A tryptophan on a β-strand marked the site on the target, a bacterial AtuA-like ferredoxin-fold domain-containing protein. The same strand-rich face carried a phenylalanine, valines and several charged side chains. Against it lay a 67-residue minibinder that made contact through two helices and their connecting loop.

Target sequence: MARRIRLIDICHARSGDKGDASDISLFANDDAAWEIIRKHVTKERVAEYFSPVATGPVERWEVPNVQALKFVVHGALGGGAPRSLRSDNLGKTFAAALLRMEITVEE

Starting binder sequence: NAEADLSPEERREVRMEALDLFMEMYERRYGPSSENIKKGLAIFQALVEAFGGDTAALLEALREAAQ

Computed backbone of the complex, before any changes:
């Protein structure tokens, strides 16, 4: 039997700016959540999820012994180099956006 | 092990802070290229193992190193 879940229900995330990219760290709340995000939150799913906004590739690394995934989403900041006093803060919204992703999990 | 005394939420927060602090120090030193991110993550995981999985102790050591 399948159910839909939101990432915010099973993990936490932080994000920030890396020039034109956003880096996102996604941390599972427990062992069960780790197995879910490791399987379902692929670089392809993240790339598709951000596609209209982010123009570049997505990189993904696993950090299993702290149950985390690390992403870099290239081209996330609209092709603008940070030239204004406030452009660096846009990367912080990507963690909040990622946590709203829904995935389907078999029970 | 100090991590064993933490709630699940506290354990996650310690892990988040430790990874973030280490990677910020590492990338500041060596640059944020994909190769350096990969190497930094591998070194971080080795440090977690060296601390026996005690990320609270690792975080304390990282904070002292950052001073």
């Amino acid at each position: 039997m399948a159910r839909r879940i939101r990432l915010i229900d099973i993990c936490h995330a932080r994000s920030g700016d890396k020039g034109d990219a956003s880096d996102i760290s996604l941390f599972a709340n427990d062992d069960a959540a780790w197995e879910i995000i490791r399987k379902h939150v692929t670089k392809e799913r993240v790339a598709e999820y951000f596609s209209p906004v982010a123009t570049g590739p997505v990189e993904r690394w696993e950090v299993p012994n702290v149950q985390a995934l690390k992403f870099v989403v290239h081209g996330a900041l609209g092709g603008g180099a940070p030239r204004s006093l406030r452009s660096d803060n846009l990367g912080k919204t990507f963690a909040a956006a990622l946590l709203r992703m829904e995935i389907t999990v078999e029970e | 092990n100090a991590e064993a005394d933490l709630s699940p939420e506290e354990r996650r927060e310690v892990r988040m802070e430790a990874l973030d602090l280490f990677m910020e120090m590492y990338e500041r030193r060596y640059g944020p290229s994909s190769e350096n991110i990969k190497k930094g993550l591998a070194i971080f995981q080795a440090l977690v193992e060296a601390f026996g999985g005690d990320t609270a102790a690792l975080l304390e050591a990282l904070r002292e190193a950052a001073q």

All structures and effects on binding below were a prediction model's estimates, and none was measured. Each mutant was made from the best design so far, the incumbent, and compared with it. Swaps always refer to binder positions.

## Mutant 1: K38R

Lys38, in the binder's second helix, rested against target Trp61. Predicted binding under K38R was about preserved, and the starting design remained the incumbent. The arginine only grazed the ring, which suggested that close packing here mattered little.

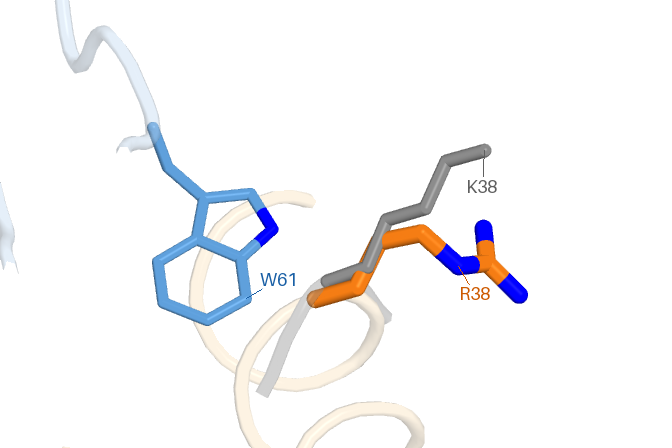
K38R beside target Trp61, with the old side chain gray, the new one orange and target residues blue. These views use one predicted model apiece and draw its polar contacts as dashes; a bond that most other predictions lack is treated as absent in the text.

## Mutant 2: R15Y

Arg15, in the binder's first helix, lay against target Val66 and hydrogen-bonded to target Gln67. The R15Y variant's computed affinity was far lower than the incumbent's. No reliable binding pose emerged. A rigid ring perhaps could not reproduce arginine's flexible reach and hydrogen bonding.

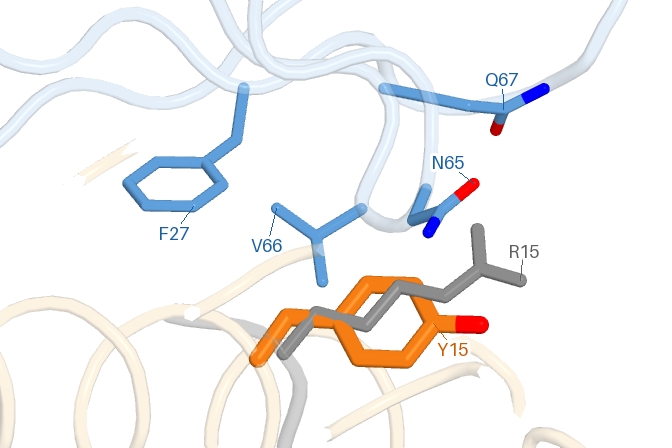
R15Y with target Phe27, Asn65, Val66 and Gln67.

## Mutant 3: F44V+E49L

In the second helix, binder Phe44 covered target Val63 and Val66, while binder Glu49 brushed target Asn65. Introducing F44V+E49L lowered predicted binding. Neither new residue kept a lasting contact, although binder Gln45 gained a hydrogen bond to the backbone of target Asn65. Valine was plausibly too short to replace the ring, but the swaps were not separated.

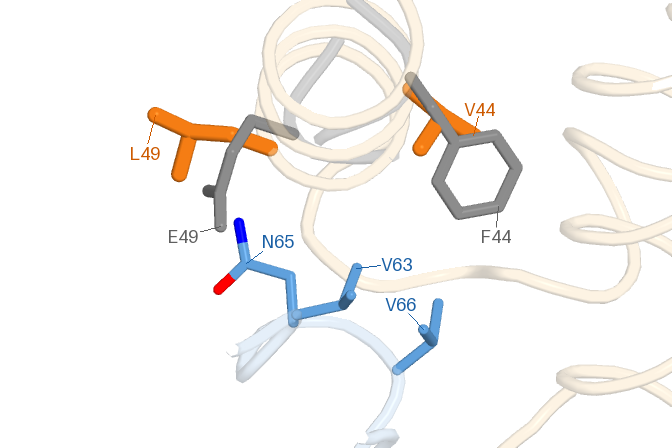
F44V+E49L with target Val63, Asn65 and Val66.

## Mutant 4: E27F

Binder Glu27, in the first helix, formed a salt bridge with target Lys18. Carrying E27F, the design was predicted to bind more strongly and became the incumbent. The new ring lay against Lys18. Lysine has a hydrocarbon stem beneath its charge, and covering it may have repaid the lost bridge in this setting.

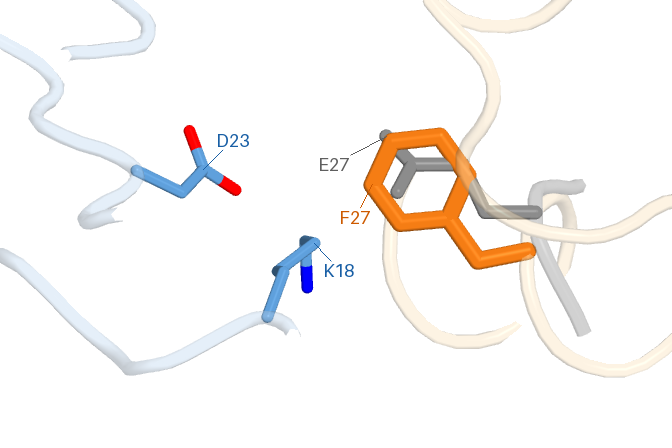
E27F with target Lys18 and Asp23.

## Mutant 5: E13R+F27N

In the binder's first helix, Glu13 skimmed target His12 and Arg14, and the newly installed Phe27 leaned on target Lys18. Modelled binding under E13R+F27N was severely impaired. Neither replacement held on to the target, though contacts appeared elsewhere, including a hydrogen bond from binder Arg12 to target His12. Lost contact with Lys18, positive charge near Arg14, or both could have been responsible.

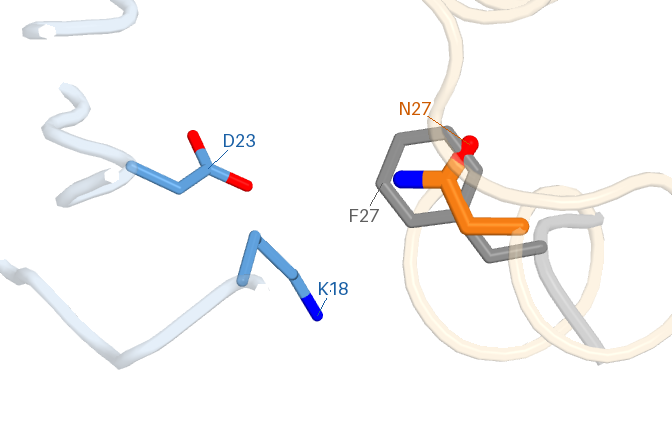
F27N with target Lys18 and Asp23.

## Mutant 6: M16N+Q45Y

Binder Met16, in the first helix, nestled against target His12, Arg14 and Phe27. Binder Gln45, in the second, touched target Val63 and Asn65, with a backbone hydrogen bond to the latter. The expected affinity of M16N+Q45Y was far below the incumbent's. Its placement was uncertain, so contacts could not show whether the short polar asparagine or the bulky tyrosine was at fault.

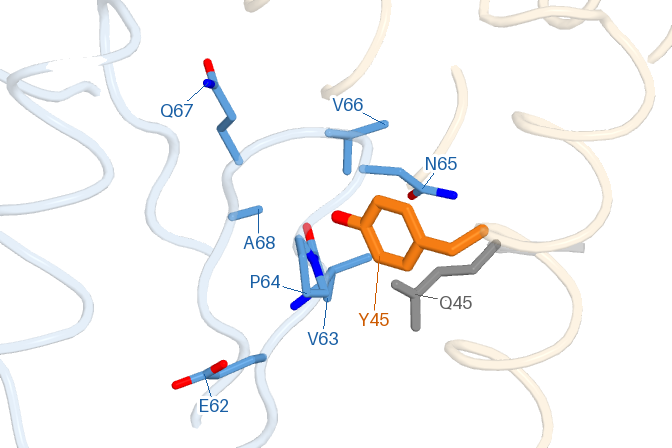
Q45Y, with the variant laid onto the earlier design's pose, beside target Glu62 through Ala68.

## Mutant 7: P32Y

Pro32, in the binder's loop, sat against target Lys18. Introducing P32Y raised predicted binding, and the new incumbent carried E27F+P32Y. Tyrosine kept the lysine contact and also reached target Asp23, packing against it and forming a hydrogen bond. Binder Glu24 gained a salt bridge to Lys18 as well. A ring tipped with a hydroxyl seemed well suited to a lysine stem beside a carboxylate.

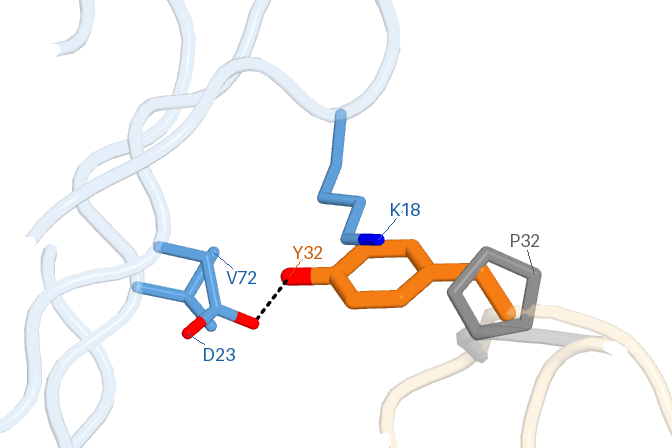
P32Y with target Lys18, Asp23 and Val72.

## Mutant 8: M16R

Binder Met16 still occupied the patch formed by target His12, Arg14 and Phe27. With M16R alone, the design was modelled as a far weaker binder. It found no convincing pose. The swap probably put a positive charge beside Arg14, where an uncharged chain had fitted.

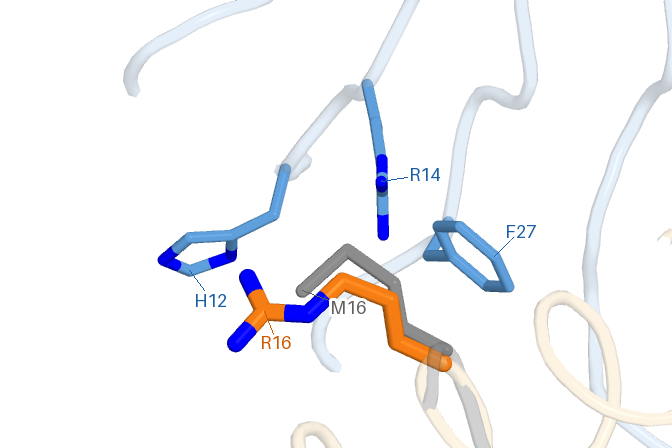
M16R with target His12, Arg14 and Phe27.

## Mutant 9: Y32E

Binder Tyr32 spanned target Lys18 and Asp23. Predicted binding under Y32E was greatly impaired. Glutamate touched Lys18 and formed a salt bridge with it, but the Asp23 contacts vanished, as did the bridge from binder Glu24. The binder had apparently just traded one bridge for another while bringing an acid near an acid.

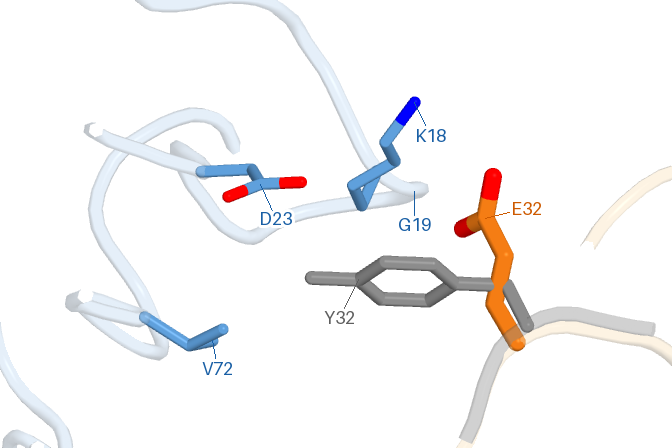
Y32E with target Lys18, Gly19, Asp23 and Val72.

## Mutant 10: L19A+Y32L

Binder Leu19, in the first helix, pressed on target Phe27, while binder Tyr32 engaged target Lys18 and Asp23. The computed affinity of L19A+Y32L was much lower than the incumbent's. No trustworthy pose was obtained. Alanine offers less hydrophobic surface and leucine has no hydroxyl, so either swap might have contributed.

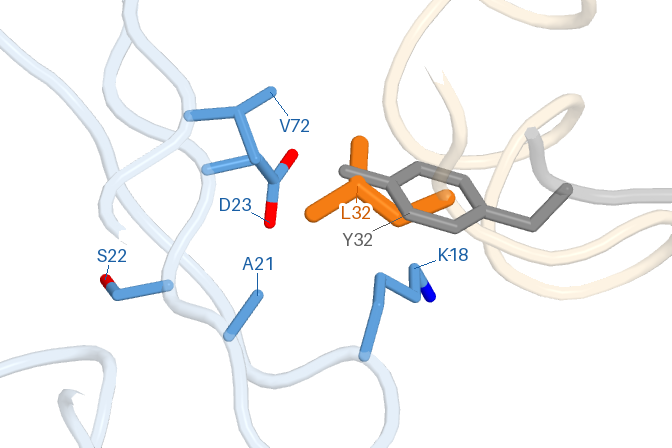
Y32L with target Lys18, Ala21, Ser22, Asp23 and Val72.

## Mutant 11: M16W

This swap placed a large aromatic group where binder Met16 met target His12, Arg14 and Phe27. Introducing M16W sharply lowered expected binding. Tryptophan still touched Arg14 and Phe27 but not His12, and binder Glu17 and Asp20 lost their salt bridges to Arg14. Hydrophobicity alone seemed insufficient, and methionine's slim, flexible shape probably mattered too.

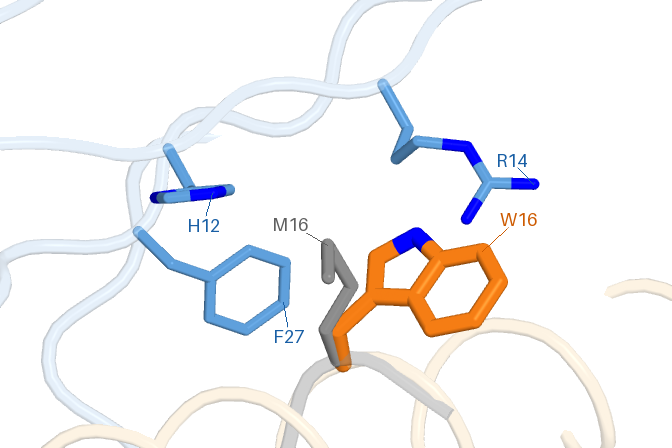
M16W with target His12, Arg14 and Phe27.

## Mutant 12: F27E+I37V

By now the binder's Phe27 only brushed target Lys18 and Asp23, while its Ile37, in the second helix, rested on target Trp61. Carrying F27E+I37V, the design was predicted to be a stronger binder, and it became the incumbent with Tyr32 retained.

The restored Glu27 bridged to Lys18 despite lying near the like-charged Asp23, and binder Glu24 lost its own bridge. Val37 stayed on Trp61, where binder Lys38 now joined it. Tyr32 may have made a ring at position 27 redundant, or valine may have fitted Trp61 better, but neither swap could be credited alone.

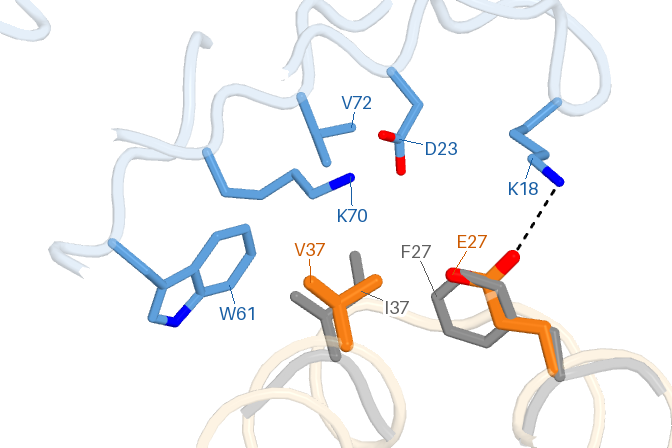
F27E+I37V with target Lys18, Asp23, Trp61, Lys70 and Val72.

## Mutant 13: D20E+Y32P

Binder Asp20, in the first helix, paired with target Arg14, and binder Tyr32 held target Lys18 and Asp23. Computed binding under D20E+Y32P was badly impaired. The longer Glu20 touched Arg14 without a salt bridge and hydrogen-bonded to target Ser25, while proline reached only Lys18. Undoing the earlier tyrosine gain probably hurt, but the share owed to D20E was unknown.

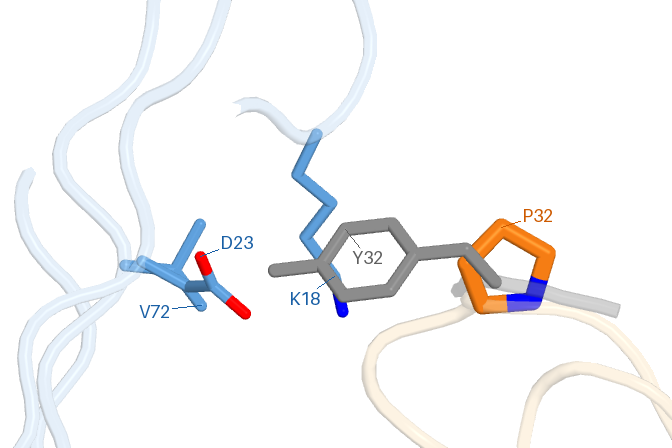
Y32P with target Lys18, Asp23 and Val72.

## Mutant 14: V37Y+K38E

Binder Val37 and Lys38 both lay against target Trp61. The V37Y+K38E variant's predicted affinity fell far short of the incumbent's. Both new residues still touched Trp61, and Tyr37 also reached target Lys18, Lys70 and Val72, with hydrogen bonds to target Asp23 and Lys70. Binder Tyr32, however, lost its hold on Asp23. The new tyrosine may have displaced a more valuable contact, although the charge reversal could also have been costly.

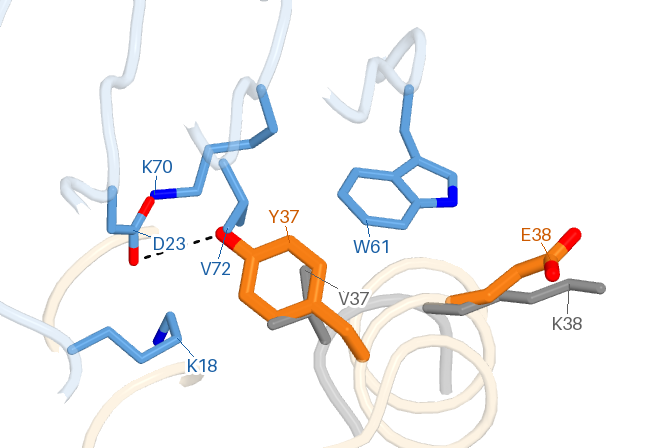
V37Y+K38E with target Lys18, Asp23, Trp61, Lys70 and Val72.

## Mutant 15: V37L+F44Y

Binder Val37 contacted target Trp61, and binder Phe44 contacted target Val66. Introducing V37L+F44Y greatly reduced modelled binding. Those contacts survived, and leucine also reached target Lys70. In the other helix, binder Arg12 left target Phe27 and binder Arg15 lost its hydrogen bond to target Gln67. Altered bulk on one helix perhaps unsettled its neighbor, though the contacts hardly explained so large a drop.

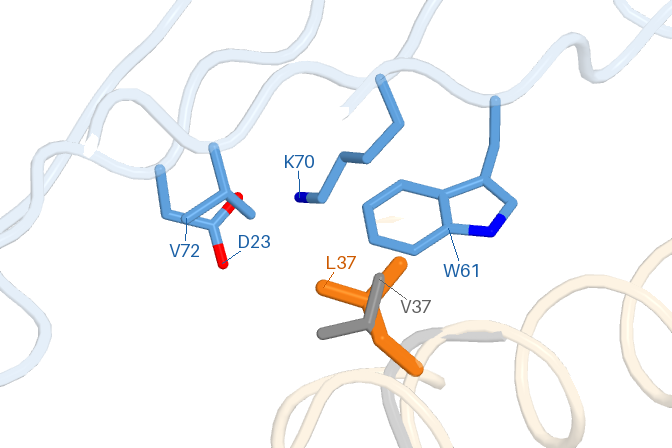
V37L with target Asp23, Trp61, Lys70 and Val72.

## Mutant 16: E17K

Binder Glu17, in the first helix, made a salt bridge with target Arg14. Carrying E17K, the design was expected to bind about as well as the incumbent, which stayed in place. The lysine made no persistent target contact. The bridge seemed dispensable, possibly because binder Asp20 also paired with Arg14.

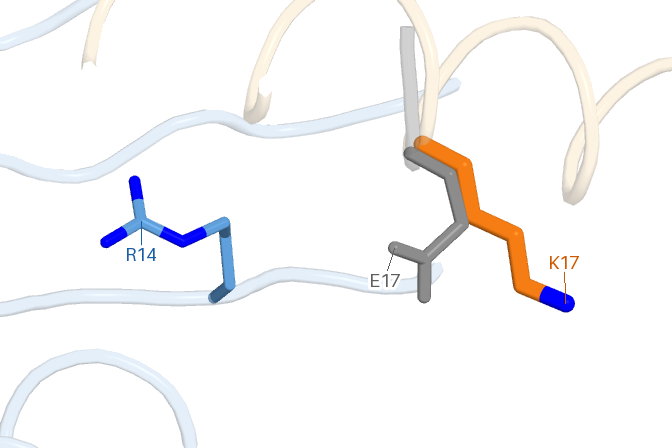
E17K with target Arg14.

## Mutant 17: R15Y+Q45D

Binder Arg15 lay across target Phe27 and Val66 and hydrogen-bonded to target Gln67, while binder Gln45 engaged target Val63 and Asn65. Predicted binding under R15Y+Q45D was severely impaired. The pose shifted, with Tyr15 touching Val66 and hydrogen-bonding to Asn65, which Asp45 scarcely reached. Binder Arg12 abandoned target His12 and Asn29 for the backbones of target Ala28 and Val66. The result agreed with R15Y alone, leaving the effect of Q45D unresolved.

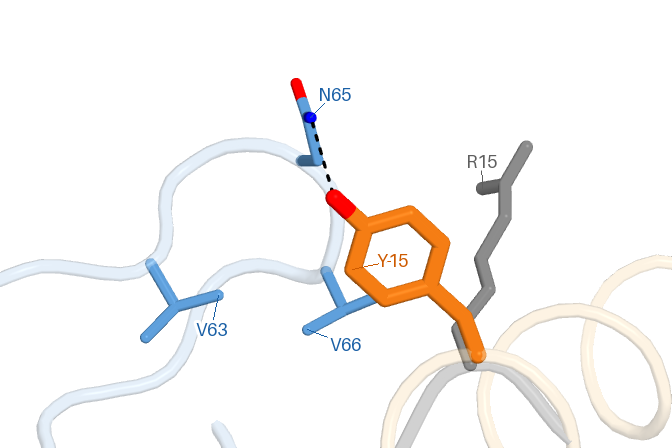
R15Y, with the old binder laid onto the new pose, beside target Val63, Asn65 and Val66.

## What the predictions favored

The best design was mutant 12, predicted to bind far better than the start and modelled with a confident interface. Because position 27 had reverted, its net change was only P32Y+I37V.

Final binder sequence: NAEADLSPEERREVRMEALDLFMEMYERRYGYSSENVKKGLAIFQALVEAFGGDTAALLEALREAAQ

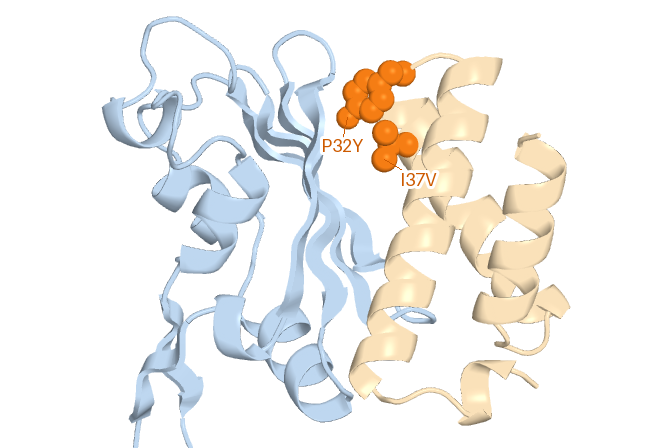
The final complex, with the target pale blue, the binder pale orange and side chains that differ from the start as orange spheres.

Single swaps gave the clearest preferences. The predictions favored arginine at binder position 15 for target Val66 and Gln67, slender, uncharged methionine at 16 for target His12, Arg14 and Phe27, and tyrosine at 32 to span target Lys18 and Asp23.

Paired swaps more tentatively supported hydrophobic Leu19 on target Phe27, short acidic Asp20 beside target Arg14, compact Val37 on target Trp61, aromatic Phe44 on target Val66, and polar Gln45 at target Asn65. Binder position 27 served target Lys18 as glutamate or phenylalanine, depending on context, while positions 17 and 38 tolerated lysine and arginine, respectively. Binder Arg12, Ser34, Leu41 and Val48 also lined the interface but were never varied.

The predictions argued against tyrosine at binder position 15, positive charge or bulk at 16, an acid at 32 and, less certainly, larger side chains at 37. Added contacts did not ensure better predicted binding when established ones were lost along the way.